Designing a minibinder for a polymerase beta nucleotidyltransferase domain

How can one small protein cover exposed hydrophobic side chains while also accommodating the charged and polar groups around them? That is the problem posed by this site on a polymerase beta nucleotidyltransferase domain-containing protein from Chloroflexota. None of these binders was made or assayed, and all structures and binding effects are computed.

Target sequence: MQRMSQSSFEQELGHTLEGVRRYHPLRVILFGSFARGDYHAASDVDLVIIKDTDRPFVERIGDVPALCNYAIPLEPLVYTPQEIEQMILRNNPFIEQVLREGKVIYES

Starting binder: DSEEMLKQMRELKQEKKREMREEYPDADLIIVVAQPLLDNLMMRVIAWIGKKGEDKAKVKIYDFRWKDGKYTLIKERVLEVKQ

Modelled complex:
Amino acid sequence: MQRMSQSSFEQELGHTLEGVRRYHPLRVILFGSFARGDYHAASDVDLVIIKDTDRPFVERIGDVPALCNYAIPLEPLVYTPQEIEQMILRNNPFIEQVLREGKVIYES
Amino acid sequence: DSEEMLKQMRELKQEKKREMREEYPDADLIIVVAQPLLDNLMMRVIAWIGKKGEDKAKVKIYDFRWKDGKYTLIKERVLEVKQ
């Protein structure tokens, strides 16, 4: 089984960031196995993307992968700032984990 | 237990990812995400399935509710979105 090298991951993250910039988000947070450094060839790239948008959540899912050329298994969760704020106020365990363990990889 | 909820969320996402690859072997792109909802006892798994040459992607949505230590499927639906 071939593990993805750190150099290959950094190259694919660069392609991801190119697509992310064209999406014009407010912030992008990397979490999960890639944020912990515990990744391998089958690992998904877990992103929380904060963006001002009127689109329903389910319609947002395809927006970033299309801009990123699908080079890495990308799993983007796109939230508005208001949605993030509400999750924080409710002590949502997912967002608490993301904020605790995540790495901000883009900020406008 | 928040850690058990997050563990089951990841497991359900992976389970749906396997199911979509089996159900749609000819898909050119399958994206599966797990989304917590504002109700902390709810979560959603969304599968986005695209095929080259088609104008729309299929989206399957699975809503789960936490009860008695387990996420249980309570609703599912299918819709199409333009890409």
């Amino acid at each position: 089984m071939q593990r993805m090298s750190q150099s290959s991951f950094e190259q694919e993250l660069g392609h991801t960031l190119e697509g992310v910039r064209r999406y014009h988000p407010l912030r992008v947070i990397l979490f999960g196995s890639f944020a912990r450094g515990d990744y391998h060839a089958a690992s998904d790239v877990d992103l929380v993307i904060i963006k001002d948008t009127d689109r329903p959540f389910v319609e947002r899912i395809g927006d970033v992968p299309a801009l990123c050329n699908y080079a890495i298994p990308l799993e983007p969760l796109v939230y508005t700032p208001q949605e993030i704020e509400q999750m924080i106020l409710r002590n949502n365990p997912f967002i608490e984990q993301v904020l605790r363990e995540g790495k901000v990889i883009y900020e406008s | 237990d928040s850690e058990e909820m997050l563990k089951q969320m990841r497991e359900l996402k992976q389970e749906k990812k396997r199911e979509m690859r089996e159900e749609y072997p000819d898909a050119d792109l399958i994206i599966v995400v797990a989304q917590p909802l504002l109700d902390n006892l709810m979560m959603r798994v969304i599968a986005w399935i695209g095929k080259k040459g088609e104008d729309k992607a299929k989206v399957k949505i699975y809503d789960f509710r936490w009860k008695d230590g387990k996420y249980t499927l309570i609703k599912e639906r299918v819709l199409e979105v333009k890409q």

Each variant is made from and compared with the current lead, initially the starting binder. Mutations are always in the binder, while numbered three-letter residues belong to the target unless assigned to the binder.

1. Problem: R10Q, K13H and W48H replace an arginine grazing Gln97, a lysine salt-bridged to Glu75 and a tryptophan lying on Ile61 and Gly62. What follows? Solution: A predicted loss. Binder His13 hydrogen-bonds to Glu75, and binder His48 hardly reaches the tryptophan's partners. Giving up both a charge pair and some packing is the likely cost.

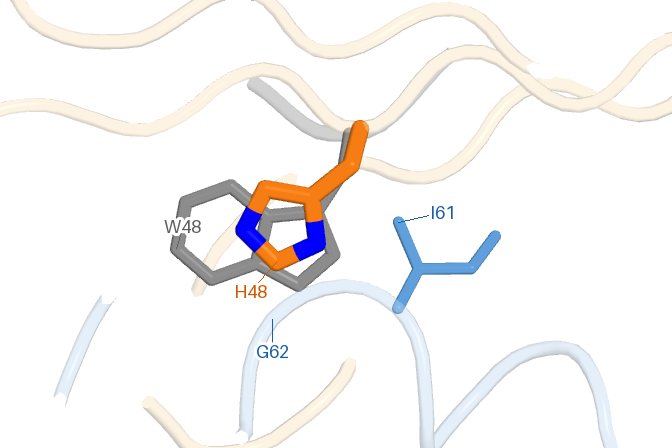
W48H beside target Ile61 and Gly62, with the old side chain gray, the new one orange and target residues blue. In every panel, a dashed line is a polar contact in that particular model; only those that persist from model to model count as bonds in the text.

2. Problem: Q14E acidifies a helix position brushing Asp44, while W48F puts a smaller ring over Ile61 and Gly62. Does the modelled binding shift? Solution: It stays about level. The phenylalanine keeps both contacts, and the glutamate sits near the like charges of Asp44 and Glu75, apparently at little net cost.

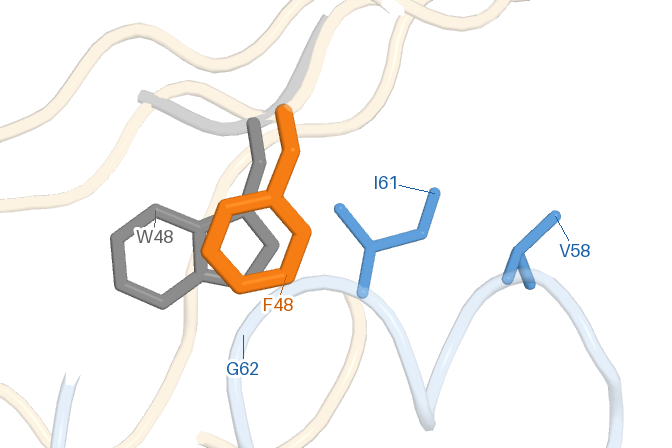
W48F with target Val58, Ile61 and Gly62.

3. Problem: K17Y replaces a lysine paired with Asp44 and Glu75, P36F a proline against Met87 and Phe94, and I46R an isoleucine against Phe57, Val58 and Ile61. How does this variant fare? Solution: It is expected to be a much weaker binder and cannot be placed reliably. Removing salt bridges and pushing charge into a hydrophobic patch are both plausible causes.

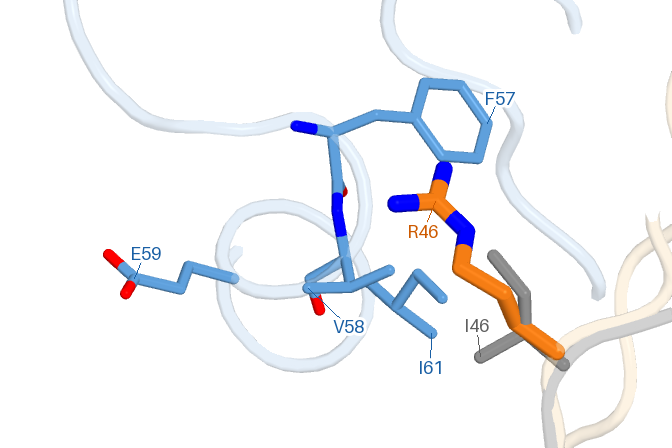
I46R, overlaid on the current lead's pose, near target Phe57, Val58 and Ile61.

4. Problem: L6Q alters a leucine touching Pro93, Phe94 and Gln97, V33K a valine touching Ile61, Glu75 and Leu77, and V59L a valine grazing Val58. What is the effect? Solution: A large predicted loss, with no trustworthy binding geometry. Although lysine could in principle pair with Glu75, burying polar groups at positions 6 and 33 probably costs too much.

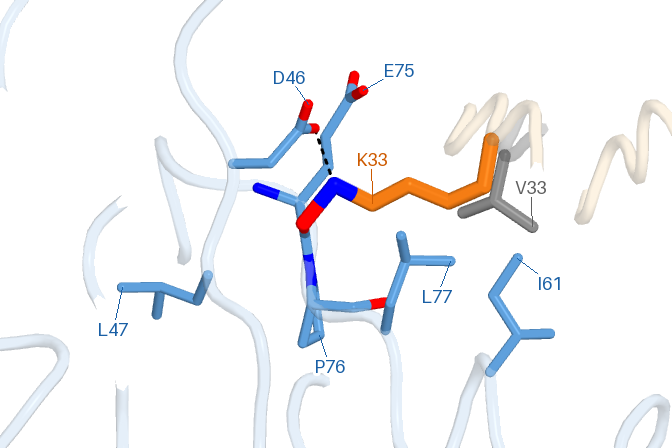
V33K among target Asp46, Ile61, Glu75 and Leu77.

5. Problem: On the first strand, L29W enlarges the residue against Tyr70, and I31E adds charge against Ile61 and Pro65. Stronger or weaker? Solution: Far weaker, by prediction, with the pose uncertain. The nonpolar partners likely cannot repay glutamate for the water it sheds, though the tryptophan's bulk may also matter.

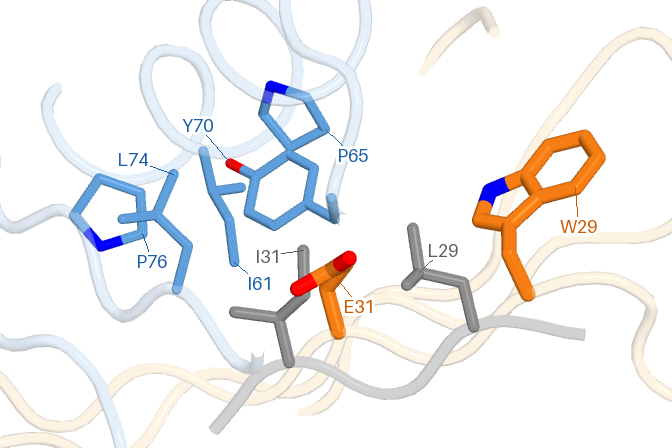
I31E and L29W near target Ile61, Pro65 and Tyr70.

6. Problem: W48R exchanges the ring on Ile61 and Gly62 for arginine, and K82P replaces a fourth-strand lysine with no lasting contact. What happens? Solution: A large predicted gain makes this the current lead. Arginine keeps the ring's partners, proline skims Glu59, and binder Ile46 leaves Val58. These small changes do not explain the gain, and neither mutation can be credited alone.

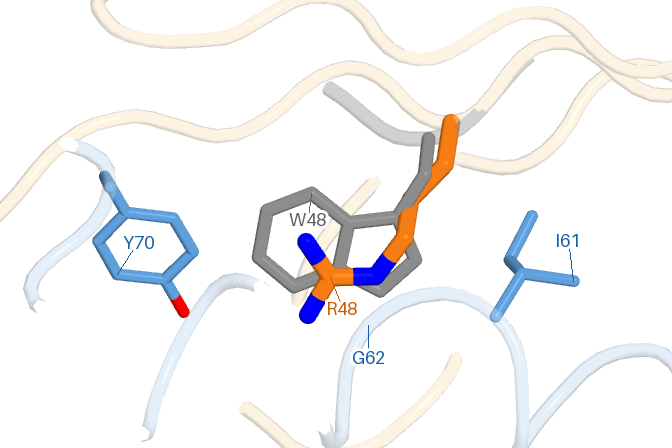
W48R with target Ile61, Gly62 and Tyr70.

7. Problem: V32Y enlarges a valine grazing Glu75, I46V shortens the isoleucine on Phe57, and R48F replaces the arginine on Ile61 and Gly62. How do they combine? Solution: The predicted loss is large, and no dependable pose emerges. Phenylalanine at position 48 is tolerated in variant 2, but that design also lacks arginine there, so any of these mutations could be responsible.

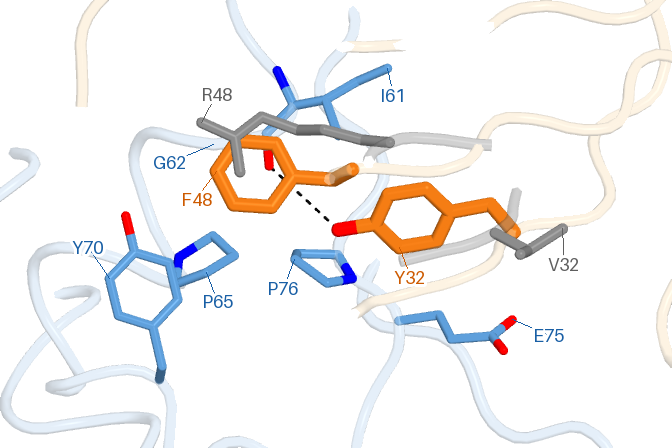
R48F and V32Y with target Ile61, Gly62 and Glu75.

8. Problem: R10V, K13V and I31M replace an arginine brushing Gln97, a lysine bridging Asp46 and Glu75, and an isoleucine on Pro65. What does a less charged face do? Solution: A much weaker binder is expected, with its placement unresolved. Valine cannot pair with the target's acids, a likely cause that is not tested alone.

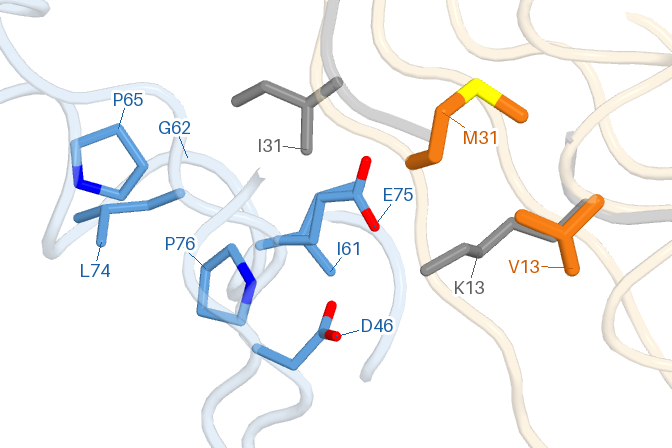
I31M and K13V, overlaid on the current lead's pose, near target Asp46, Pro65 and Glu75.

9. Problem: R10M changes the arginine beside Gln97, P36A the proline on Met87 and Phe94, and V81A the valine on Glu59. Where does the balance fall? Solution: On a predicted loss. Methionine reaches Phe31 and binder Ala36 makes a backbone hydrogen bond to Tyr79, but contact with Met87 goes and that with Glu59 fades. Binder Leu6 and Leu29 also leave Pro93 and Tyr70, respectively, so lost packing may outweigh the additions.

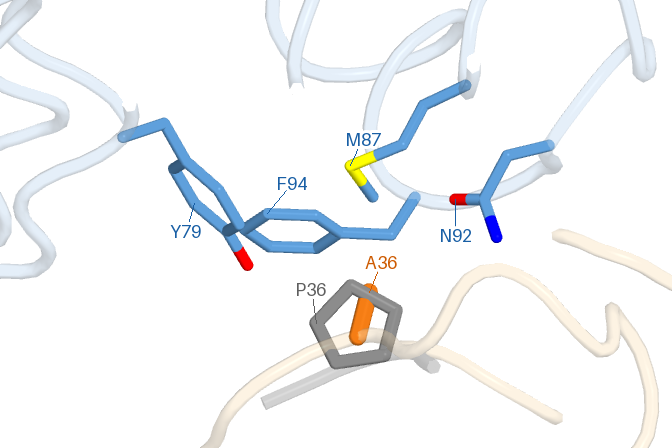
P36A among target Tyr79, Met87, Asn92 and Phe94.

10. Problem: P36L replaces that same proline on Met87 and Phe94, while L38E changes a loop leucine against Gln86 and Arg90. What results? Solution: This variant is expected to be a stronger binder and becomes the current lead. The new leucine covers Asn92, Pro93 and Phe94, its backbone hydrogen-bonds to Asn92, and the glutamate forms a salt bridge with Arg90. Better fit and complementary charge may both contribute.

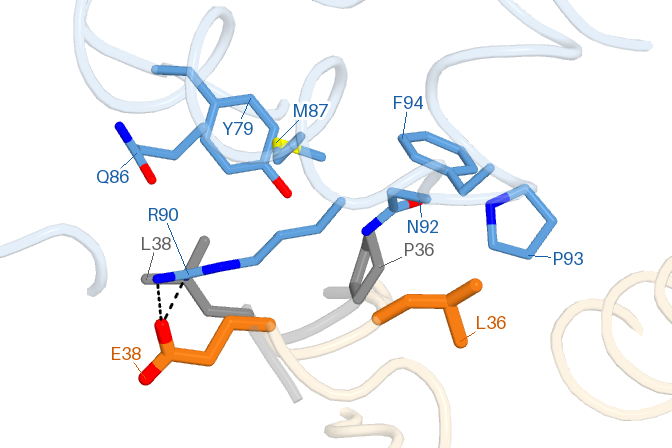
P36L and L38E with target Arg90, Asn92, Pro93 and Phe94.

11. Problem: Q35H replaces a glutamine that touches Phe57 and hydrogen-bonds to Tyr79, while M43A and D55K alter residues without stable contacts. What changes? Solution: There is a predicted gain, and all three mutations join the current lead. Histidine retains the hydrogen bond while nestling against Phe57, Leu77, Tyr79 and Phe94. A polar ring plausibly suits this aromatic pocket, although the other mutations, still without steady partners, could help indirectly.

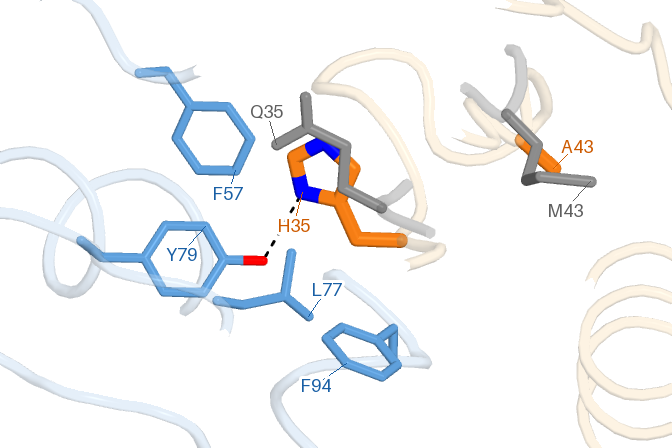
Q35H and M43A with target Phe57, Leu77, Tyr79 and Phe94.

12. Problem: L29Q replaces the leucine on Tyr70, L37G a loop leucine grazing Asn92, and R44E an arginine with no regular partner. What is the net effect? Solution: Little predicted change. Glutamine only skims Pro65, glutamate brushes Phe57, and glycine makes a backbone hydrogen bond to Asn92. That bond may offset lost packing, including binder Ser2 on Pro93 and binder Glu38 on Arg90.

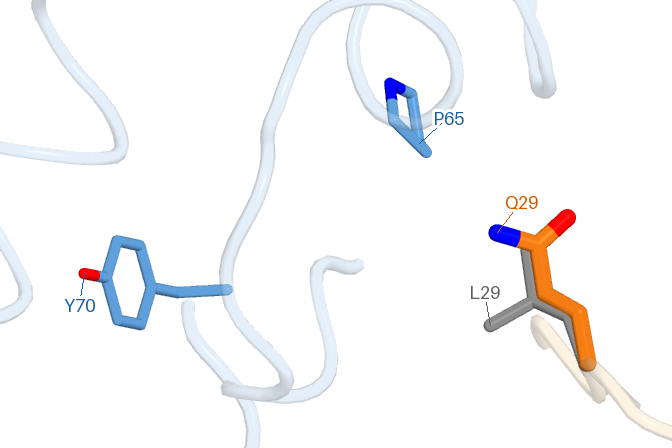
L29Q near target Pro65 and Tyr70.

13. Problem: H35Q and L36P restore two starting residues, replacing the histidine in the aromatic pocket and the leucine on Pro93 and Phe94. How does this compare? Solution: A weaker binder is expected. Glutamine keeps only Phe57 and proline only Phe94, and these positions lose their hydrogen bonds to Tyr79 and Asn92. Binder Asn40 trades bonds to the Arg90 and Asn91 backbone for one to Asn92. The histidine and leucine thus seem to matter as a pair, with individual shares unknown.

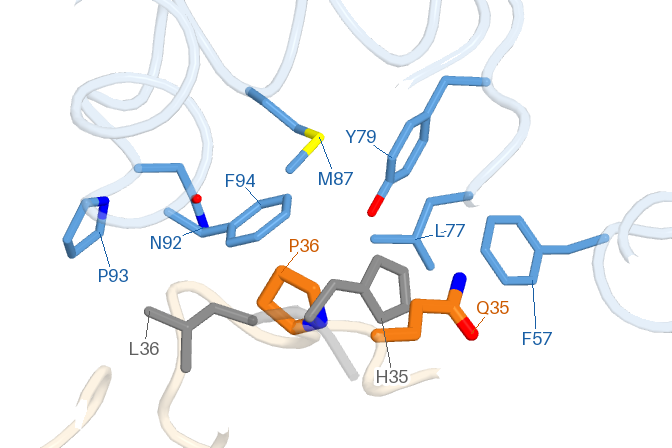
H35Q and L36P with target Phe57, Tyr79, Asn92 and Phe94.

14. Problem: I31L reshapes the side chain on Ile61 and Pro65, and L36R puts charge on Pro93 and Phe94. What is the outcome? Solution: A large predicted loss. Both keep those partners, but the backbone hydrogen bond to Asn92 disappears, as does binder Asn40's bond to Asn91. Arginine may suit this nonpolar surface poorly, though altered branching at position 31 could contribute.

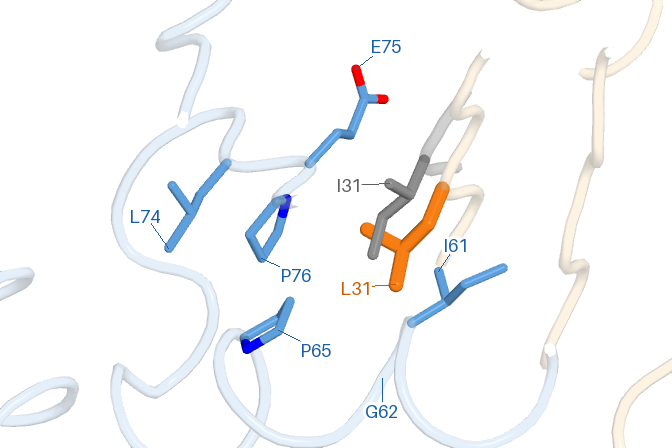
I31L near target Ile61, Pro65 and Glu75.

15. Problem: K7R in the helix and Q83N at the chain's end change residues that make no persistent contact. Do they matter? Solution: Predicted binding is essentially unchanged. Neither replacement engages the target, and each preserves the original chemistry, which probably explains the result.

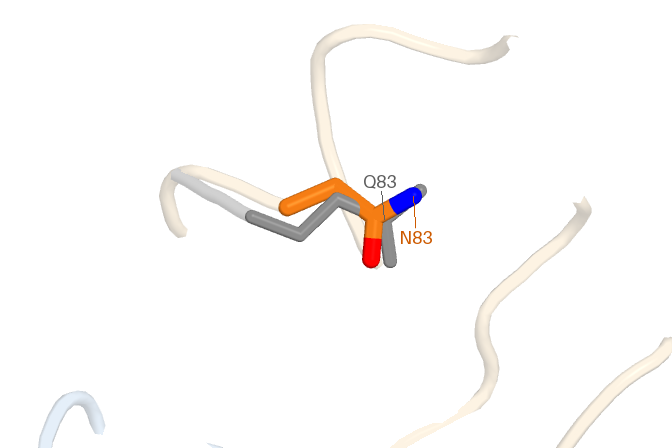
Q83N, with no target residue close enough to draw.

16. Problem: K13L replaces the lysine paired with Asp46 and Glu75, and L36K the leucine on Pro93 and Phe94. What comes of trading their places? Solution: The variant is expected to be a far weaker binder, and its contacts cannot be read with confidence. Composition is unchanged, so the likely fault is placement, with a hydrocarbon facing acids and a charge facing nonpolar rings.

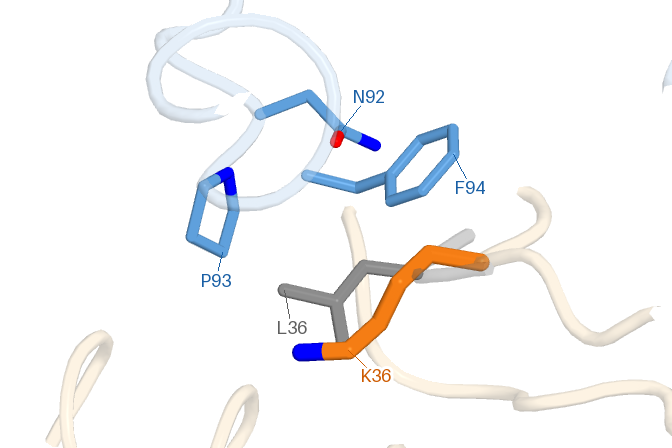
L36K beside target Asn92, Pro93 and Phe94.

The best design overall is variant 11, carrying Q35H, P36L, L38E, M43A, W48R, D55K and K82P. Its interface is confidently modelled, and it shows a large predicted gain over the start.

Final binder: DSEEMLKQMRELKQEKKREMREEYPDADLIIVVAHLLEDNLMARVIARIGKKGEKKAKVKIYDFRWKDGKYTLIKERVLEVPQ

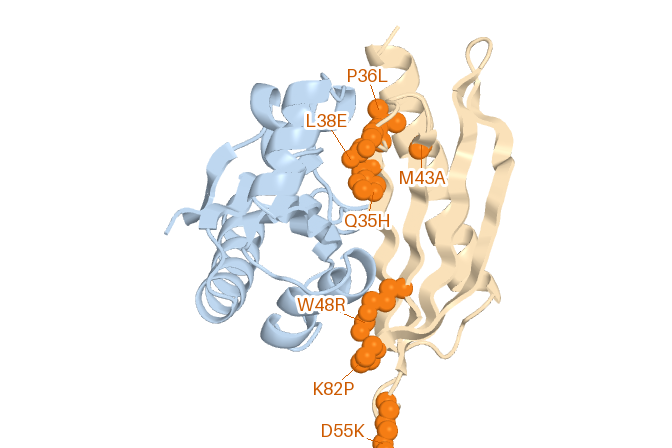
The whole final complex, with the target pale blue, the binder pale orange and side chains that differ from the start as orange spheres.

The predictions favor a hydrophobic center with matched charges beside it. Binder Ile31, Val33 and Ile46 cover the target surface around Phe57, Ile61, Pro65 and Leu77, while binder Leu6 and Leu36 cover target Pro93 and Phe94. Binder His35 supplies a ring that both packs and hydrogen-bonds to target Tyr79. Binder Lys13 and Lys17 meet the target's acidic cluster of Asp44, Asp46 and Glu75, and binder Glu38 and Asn40 engage the region around target Arg90. Binder Arg48 and Pro82 are favored together, for unclear reasons.

The predictions disfavor variants that remove those lysines, put charge at binder positions 31, 33, 36 or 46, or trim the packing side chains. Each of these warnings comes from combined mutations, so it describes a pattern more securely than the effect of any single residue.